The target is a TPR repeat-containing protein from Clostridium, or possibly one domain of it. The site is mostly helical and mixes aromatic and methionine side chains with many acidic ones. The binder is a 119-residue nanobody.

Target sequence: MESNIKINSLQEQIDFLLEEGEELLQNNKIKKAFKKFDAALNLNGNYPKTYLVKGEAHMEMYEMDKAEECMYKYLTFFPDDKRAYLNLIKINDERGYFEKALYYCDKLLNMESKNYKLHFKKADILNMLGNEEEALYYCNNCLKLNPYFYKALCLKGSLLNSLENYKEALDSCSKAISLDPSKSEAYFEKSLIYENMKNFSEAFSFAKKAYELSPNDELYRFQYVMMKEMIRW

Starting nanobody: EVQLVESGGGVVQPGGSLRLSCAASGFFPGAYWRYWYRQAAGIERELIASISHHGGTSYVDSVKGRFTISRDNSENTMYLQMNSLRAEDTGLYYCAAIRESSEKNRAYWGQGTLVTVSS

Predicted complex (target, then binder):
């Protein structure tokens, strides 16, 4: 009985330290935040929540190797944890380890087969691996579940462009523009499509629009400059 | 981790030639070699050549006819053949590749290789 009371009190102390650490991170007091997380570990090195909180803090600091280590430790307590898998997808995506990111994405899809965001994420990872036909399949699965997902329409346009299906690529981007004409991505993608079709007049027009909507984007600026050069003749 | 490393820079006389290479380590298929650009001392970066997804090439007027961009995806390498070099071509030359992603297009930038054209 006394040990059970002590365990509950200890858990409350650890949770308080973790909450303090999270608050310190929000206030950009990083060293103090990790002192709180380490204090929580010193109280109980086998309290799983500490590894989740510390791991996510490392992700915010772009310390992806340390974040991954924390997620693996957390998974020793809760195998198949969805939040840990979501974090591992993000960690490995940031590191460019797309086969690893795909592995965790598939684990989640086995659990949530109708989650359109996971179908989209799988399409994105497959595209990064160069598997464009399979990426298009999962992108279409996403759009069956949510036909108004702007990013999926842009990804579909990009994939169809890569597969040289230019008419369908343009149609997908035009749908994205209809959903949100203030976003640059679909205009930029139309510029790439028209460039591949050697229609430099249209490529310039859409490159200009993407640049005007996002003037600080270096890729949009480069595309605009190059297409402007191409139309002088 | 993906790293782009330029090579082939050096000192050359006016009228000479250099071949620059840009190689990637850990690079996955589905990335597209995209641009060469350069920076002379005290000047903003200048895009000089591009290659499209299907291999179409484009050049700014200052290098057109003298420079040729190409790539070999099987070797994970992009090239810039520079002929008829001039003193104004002196600068640090950078490459770029694009990895298209629905969340964020990812641009990978090289660290540069120095080209000096000296009379």
């Amino acid at each position: 009985m006394e040990s059970n009371i002590k365990i509950n009190s200890l858990q409350e102390q650890i949770d308080f330290l973790l909450e303090e650490g999270e608050e310190l991170l929000q206030n950009n007091k990083i060293k103090k935040a990790f002192k709180k997380f380490d204090a929580a570990l010193n109280l109980n090195g086998n309290y799983p929540k500490t590894y989740l909180v510390k791991g996510e803090a490392h992700m915010e600091m772009y310390e992806m190797d340390k974040a991954e280590e924390c997620m693996y430790k957390y998974l020793t307590f809760f195998p198949d944890d969805k939040r840990a898998y979501l974090n591992l997808i993000k960690i490995n995506d940031e590191r460019g380890y797309f086969e690893k990111a795909l592995y965790y994405c598939d684990k989640l899809l086995n659990m949530e087969s109708k989650n359109y965001k996971l179908h989209f994420k799988k399409a994105d990872i497959l595209n990064m691996l160069g598997n464009e036909e399979e990426a298009l399949y999962y992108c279409n699965n996403c759009l069956k579940l949510n036909p108004y997902f702007y990013k999926a329409l842009c990804l579909k346009g990009s994939l169809l462009n890569s597969l040289e299906n230019y008419k369908e690529a343009l149609d997908s981007c035009s749908k994205a523009i209809s959903l949100d004409p203030s976003k640059s991505e679909a205009y930029f993608e139309k510029s790439l499509i028209y460039e591949n079709m050697k229609n430099f007049s249209e490529a310039f027009s859409f490159a200009k629009k993407a640049y005007e909507l996002s003037p600080n984007d270096e890729l949009y600026r480069f595309q605009y400059v190059m297409m402007k050069e191409m139309i002088r003749w | 981790e993906v790293q782009l490393v330029e090579s082939g820079g050096g000192v050359v006389q006016p009228g000479g030639s250099l071949r620059l290479s840009c190689a990637a380590s850990g690079f996955f298929p589905g990335a597209y070699w995209r641009y060469w650009y350069r920076q002379a001392a005290g000047i903003e970066r200048e895009l000089i050549a591009s290659i499209s997804h299907h291999g179409g090439t484009s050049y700014v007027d200052s290098v057109k006819g003298r420079f040729t961009i190409s790539r070999d995806n099987s070797e994970n390498t992009m090239y810039l053949q520079m002929n008829s070099l001039r003193a104004e071509d002196t600068g640090l030359y950078y490459c770029a590749a694009i990895r298209e992603s629905s969340e964020k297009n990812r641009a990978y930038w090289g660290q540069g290789t120095l080209v000096t054209v000296s009379s």

All structures and changes in binding described here are computed, and none has been checked by experiment. Residues are numbered sequentially along each chain, without an antibody numbering scheme. Each trial mutates the parent, meaning the best design so far.

## Trial 1: Ser101→Asn

Ser101, in the binder's CDR3 loop, only grazes target Met128. What does a larger polar side chain do here?

Prediction: The variant binds more weakly in the model and is dropped. It has no reliable pose, so contacts cannot explain the loss.

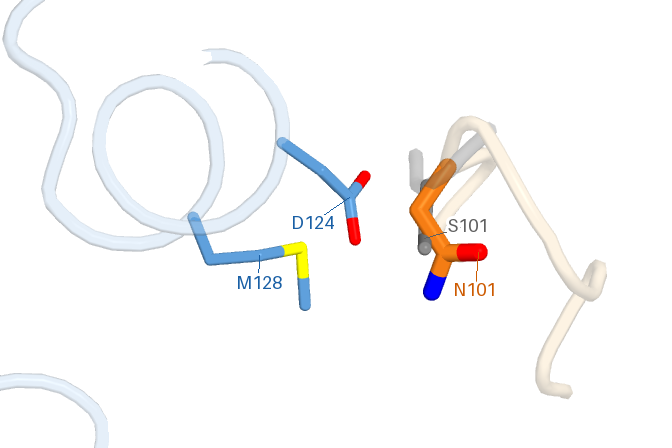
Ser101→Asn laid onto the parent's pose, with the old side chain gray, the new one orange, and target Asp124 and Met128 blue. The close-ups each come from a single predicted structure, whose polar contacts are dashed; only those that persist from model to model count as bonds in the text.

## Trial 2: Pro29→Ile

Pro29 in CDR1 also just brushes target Met128. Does trading its rigid ring for a branched side chain matter?

Prediction: Expected affinity is about the same, and the parent stays. The variant cannot be placed with confidence, leaving isoleucine's contacts unknown.

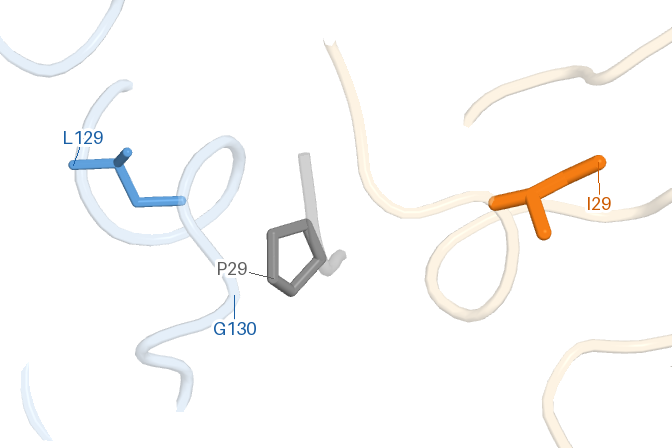
Pro29→Ile laid onto the parent's pose, near target Leu129 and Gly130.

## Trial 3: Trp33→Phe

Trp33 in CDR1 makes no consistent contact with the target. How does a smaller aromatic ring fare?

Prediction: It comes out ahead in the prediction and is kept. Phe33 nestles against target Phe188, Leu192 and Leu219, a hydrophobic patch that probably accommodates one ring more easily than two. Binder Tyr32, Tyr37 and His54 also gain contacts, while Phe28 loses touch with target Gly96.

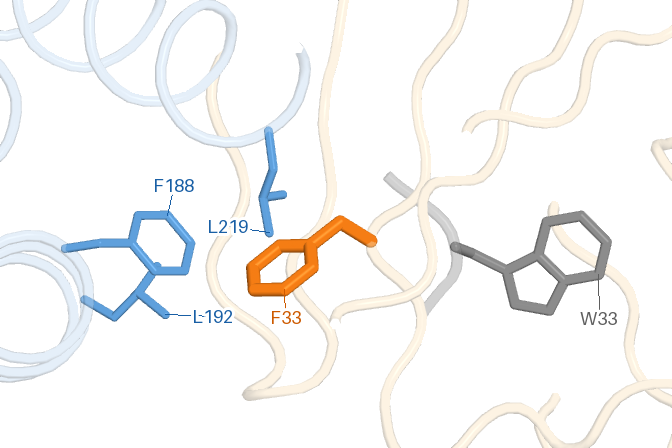
Trp33→Phe with target Phe188, Leu192 and Leu219, the old binder laid onto the new pose.

## Trial 4: Tyr35→Asp/His53→Gln

Tyr35 in CDR1 rests on target Phe222, and His53 in CDR2 skims target Ser158 and Ser162. What happens with an acid and an amide in their places?

Prediction: The pair brings a large predicted loss, with no dependable pose, and is discarded. Putting a charge where two aromatic rings met is a plausible cause, but the mutations' effects cannot be separated.

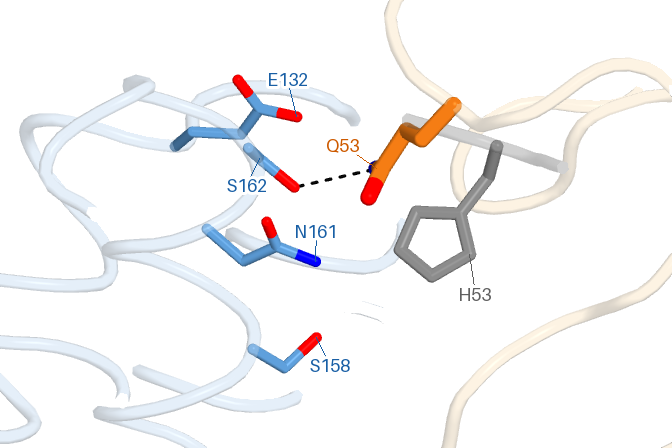
His53→Gln with target Glu132, Ser158, Asn161 and Ser162.

## Trial 5: Gly56→Lys

Gly56 in CDR2 lies at the edge of contact with target Glu195 and Asn196. What does a positive charge do there?

Prediction: Lysine is expected to reduce affinity, so glycine stays. It touches the same residues just as lightly and forms no salt bridge. Binder His54 loses target Asn161 and Leu192, and binder Tyr32 loses target Met128, suggesting that the long side chain unsettles the fit.

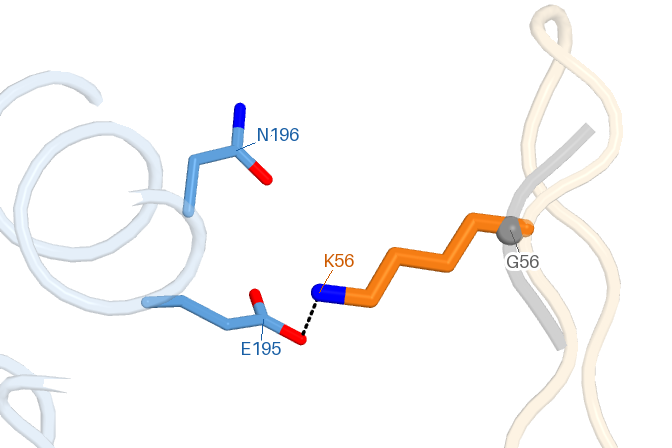
Gly56→Lys with target Glu195 and Asn196, the old binder laid onto the new pose.

## Trial 6: Arg99→Ser

Arg99 in CDR3 forms a salt bridge with target Asp93, hydrogen-bonds to its backbone, and lies against target Phe98 and Met128. How does serine compare?

Prediction: It falls far behind in the prediction and is rejected. No trustworthy pose emerges, but a short, neutral side chain presumably replaces neither arginine's charge nor its reach.

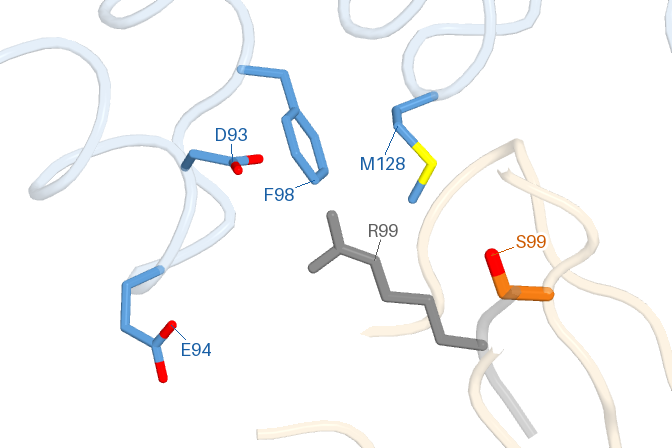
Arg99→Ser with target Asp93, Glu94, Phe98 and Met128.

## Trial 7: Gly30→Arg/Gly56→Ala

Gly30 in CDR1 lightly touches target Met128, as Gly56 does target Glu195 and Asn196. What follows when both acquire side chains?

Prediction: The predicted effect is positive, and both mutations join the parent. Neither new residue holds a steady target contact, although framework Trp109 now meets target Phe222. Replacing glycines may stiffen the loops, but neither mutation can be credited alone.

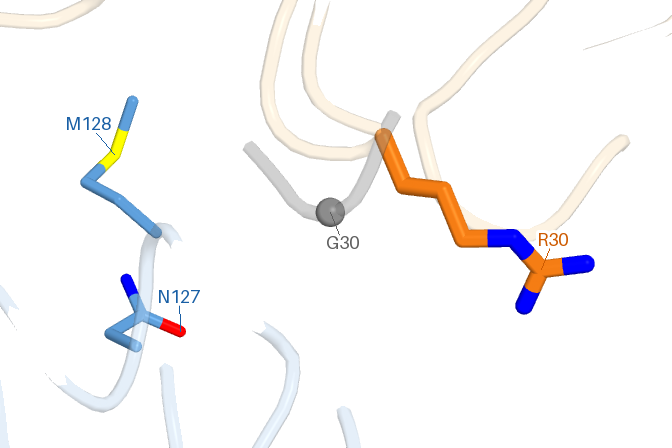
Gly30→Arg with target Asn127 and Met128.

## Trial 8: Phe28→Pro

In this parent, Phe28 of CDR1 has no lasting contact with the target. What does proline do in its place?

Prediction: The variant is predicted to bind more weakly and is set aside. Pro28 reaches target Phe98, but neighboring Pro29 loses that same contact. Consecutive prolines may force a less suitable loop shape.

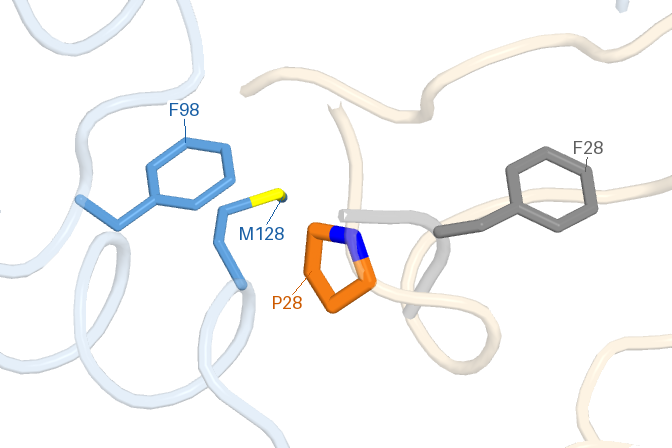
Phe28→Pro with target Phe98 and Met128, the old binder laid onto the new pose.

## Trial 9: Tyr35→Leu/Arg99→Met

Binder Tyr35 sits against target Phe222, while Arg99 engages target Asp93, Phe98 and Met128. How do two nonpolar replacements fare?

Prediction: Expected affinity drops sharply, and the parent stands. The pose is uncertain. Methionine cannot form arginine's salt bridge and leucine lacks tyrosine's flat ring, so either or both could be responsible.

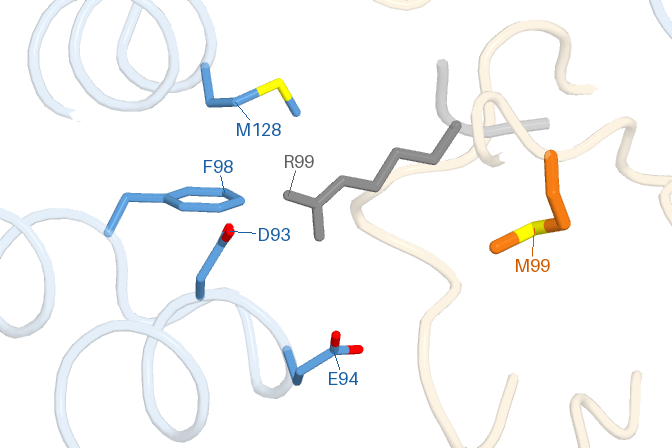
Arg99→Met with target Asp93, Glu94, Phe98 and Met128.

## Trial 10: Pro29→Ile/Asn105→Ser

Binder Pro29 now leans on target Phe98 and Met128. Asn105 in CDR3 hydrogen-bonds to target Asp217 and touches Leu219. What comes of changing both?

Prediction: The predicted effect is strongly negative, and neither is kept. Ile29 has no stable contact, Ser105 scarcely reaches target Asp217, and the pose shifts. Binder Arg99 also loses its hydrogen bond to the backbone of target Asp93. Pro29→Ile was neutral earlier, which casts suspicion on Ser105, but proline was less engaged in that parent.

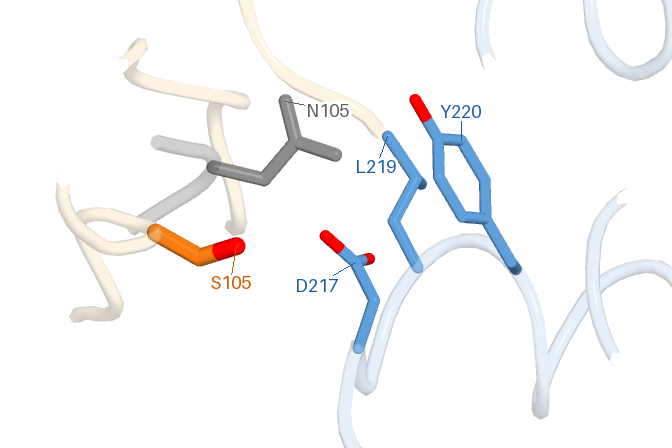
Asn105→Ser with target Asp217, Leu219 and Tyr220.

## Trial 11: Pro29→Thr/His54→Asn

Binder Pro29 contacts target Phe98 and Met128, and His54 in CDR2 hydrogen-bonds to target Ser162. What do two small polar residues offer?

Prediction: They come out behind in the prediction and are dropped. Thr29 hydrogen-bonds to the backbone of target Met128 but leaves Phe98, while Asn54 only brushes target Asn161, Ser162 and Asn196. These losses seem to outweigh both the new bond and an added contact between binder Arg106 and target Glu94.

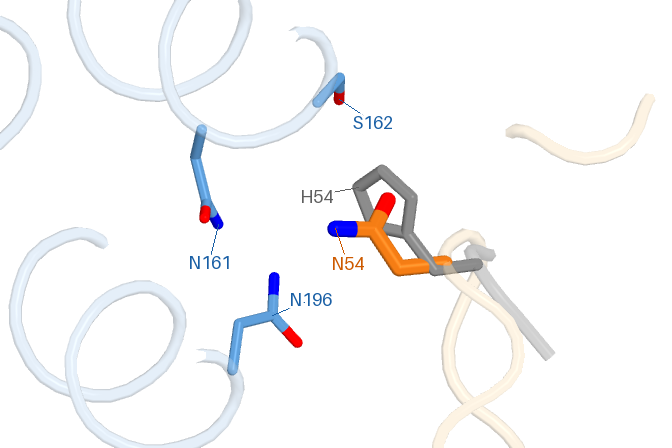
His54→Asn with target Asn161, Ser162 and Asn196.

## Trial 12: Tyr35→Glu

Binder Tyr35 still lies against target Phe222. What happens when it alone becomes an acid?

Prediction: The predicted loss is large, so tyrosine remains. There is no reliable pose to inspect, but a carboxylate is probably a poor partner for a nonpolar ring. This fits both earlier trials that replaced Tyr35.

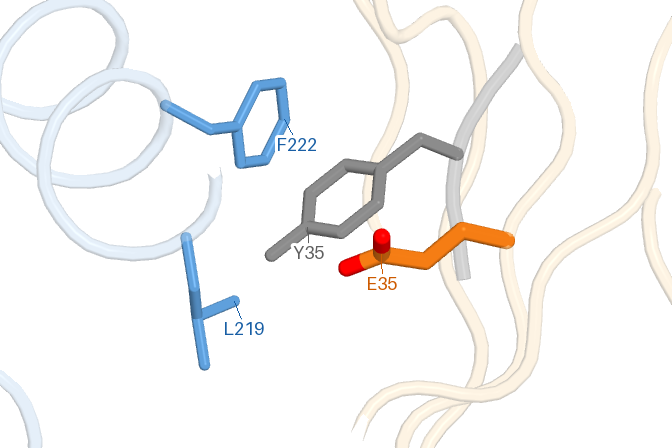
Tyr35→Glu with target Leu219 and Phe222.

## Trial 13: Arg106→Leu

Arg106 in CDR3 makes a salt bridge with target Glu94. How does a hydrophobic side chain compare?

Prediction: Leucine is expected to reduce affinity greatly and is rejected. It hardly touches target Glu94, and binder Phe33 slips off target Phe188. The salt bridge may help position the wider interface.

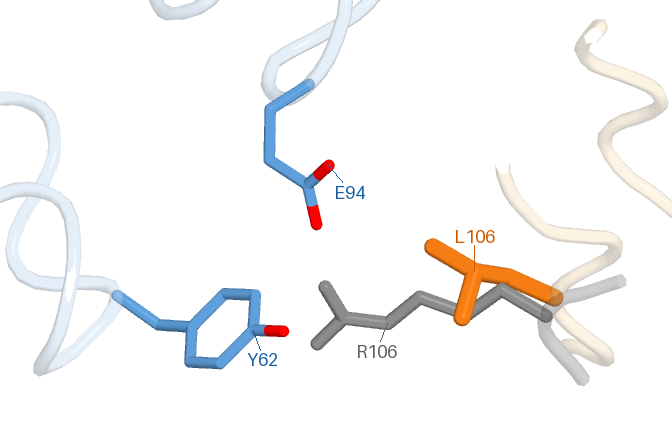
Arg106→Leu with target Tyr62 and Glu94.

## Trial 14: Phe27→Thr

Phe27 in CDR1 covers target Gly96 and Phe98. What does a small polar residue do here?

Prediction: Modelled binding is much weaker, and the parent is retained. Thr27 finds no steady partner and the pose moves: binder Ala31 leaves target Met128 and Phe33 leaves target Phe188 and Leu192, though Tyr35 picks up target Leu219. The ring appears to anchor this end of the loop.

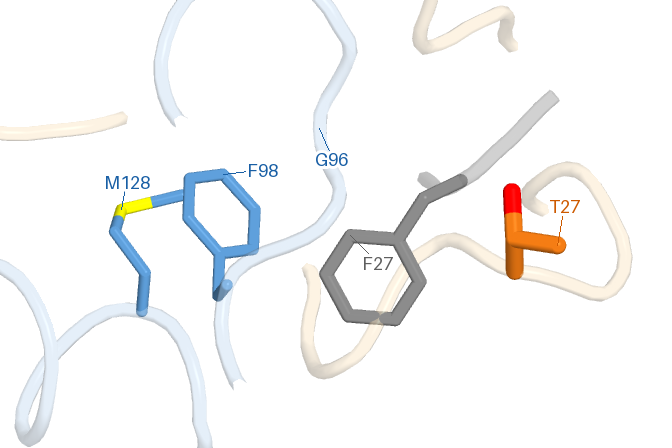
Phe27→Thr with target Gly96, Phe98 and Met128.

## Trial 15: Ser58→Ala

Ser58 in CDR2 sits against target Met226. What is the effect of removing its hydroxyl?

Prediction: The variant is predicted to bind more tightly and becomes the parent. Ala58 touches both Met226 and Met230 of the target, whose nonpolar side chains likely prefer a methyl group to a hydroxyl.

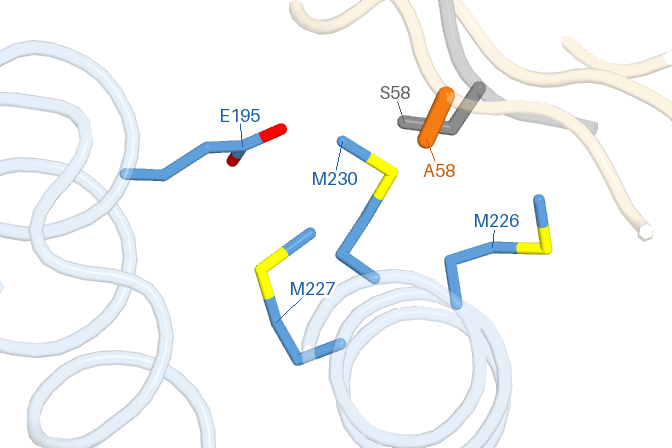
Ser58→Ala with target Glu195, Met226, Met227 and Met230.

## Trial 16: Glu100→Lys

Glu100 in CDR3 lies along target Phe188 and Leu219, close to the like charges of target Glu185 and Glu189. What does reversing its charge do?

Prediction: The result is a predicted gain, and lysine is carried forward. Lys100 keeps both hydrophobic contacts and forms salt bridges with both glutamates. Turning repulsion into attraction is the likely reason.

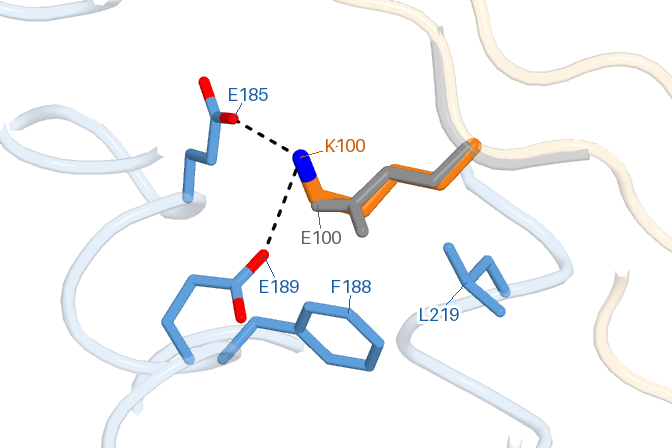
Glu100→Lys with target Glu185, Phe188, Glu189 and Leu219.

## Trial 17: Ser101→Arg

Binder Ser101 has no regular target contact in this parent. How does another positive charge in CDR3 fare?

Prediction: The predicted effect is negative, and serine stays. Arg101 forms salt bridges with target Asp93 and Glu94, so its contacts do not explain the loss. It may compete with binder Arg99 and Arg106, which already pair with those acids.

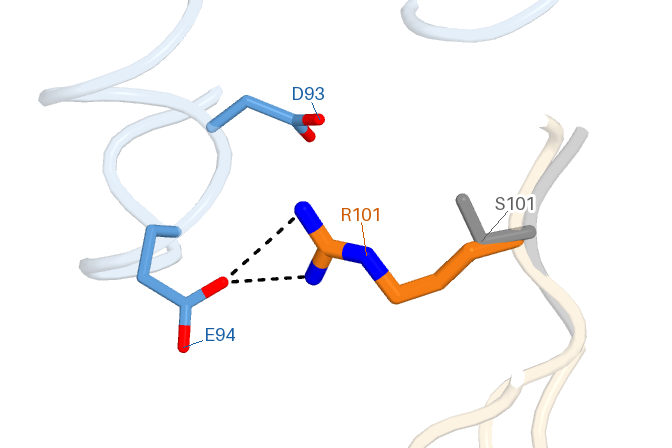
Ser101→Arg with target Asp93 and Glu94.

## What this target wants

The best design is the one from trial 16, carrying Gly30→Arg/Trp33→Phe/Gly56→Ala/Ser58→Ala/Glu100→Lys. It comes out far ahead of the start in the prediction, with a confidently modelled interface. In that model, binder Arg30 also forms a salt bridge with target Glu132, and Ala56 touches target Glu195.

Final nanobody: EVQLVESGGGVVQPGGSLRLSCAASGFFPRAYFRYWYRQAAGIERELIASISHHGATAYVDSVKGRFTISRDNSENTMYLQMNSLRAEDTGLYYCAAIRKSSEKNRAYWGQGTLVTVSS

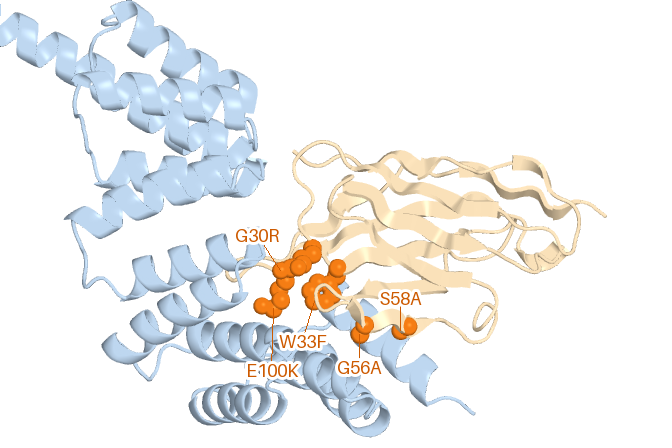
The final complex, with the target pale blue, the binder pale orange, and side chains that differ from the start as orange spheres.

The predictions favor a CDR1 with aromatic rings of fitting size: Phe27 on target Phe98, Phe33 on target Phe188, Leu192 and Leu219, and Tyr35 on target Phe222. In CDR2, they prefer a small nonpolar Ala58 beside target Met226 and Met230.

In CDR3, they favor positive charges with partners of their own: Arg99 for target Asp93, Lys100 for target Glu185 and Glu189, and Arg106 for target Glu94. The hydrogen bonds of binder His54 and Asn105 also look worth keeping, as do Arg30 and Ala56, though that evidence comes only from paired mutations.

The predictions argue against stripping the binder's aromatic anchors or paired arginines, placing acids beside the target's acids or rings, and putting proline at binder position 28. Extra positive charge is no general remedy, since Lys56 and Arg101 both sit near target acids and both bring predicted losses.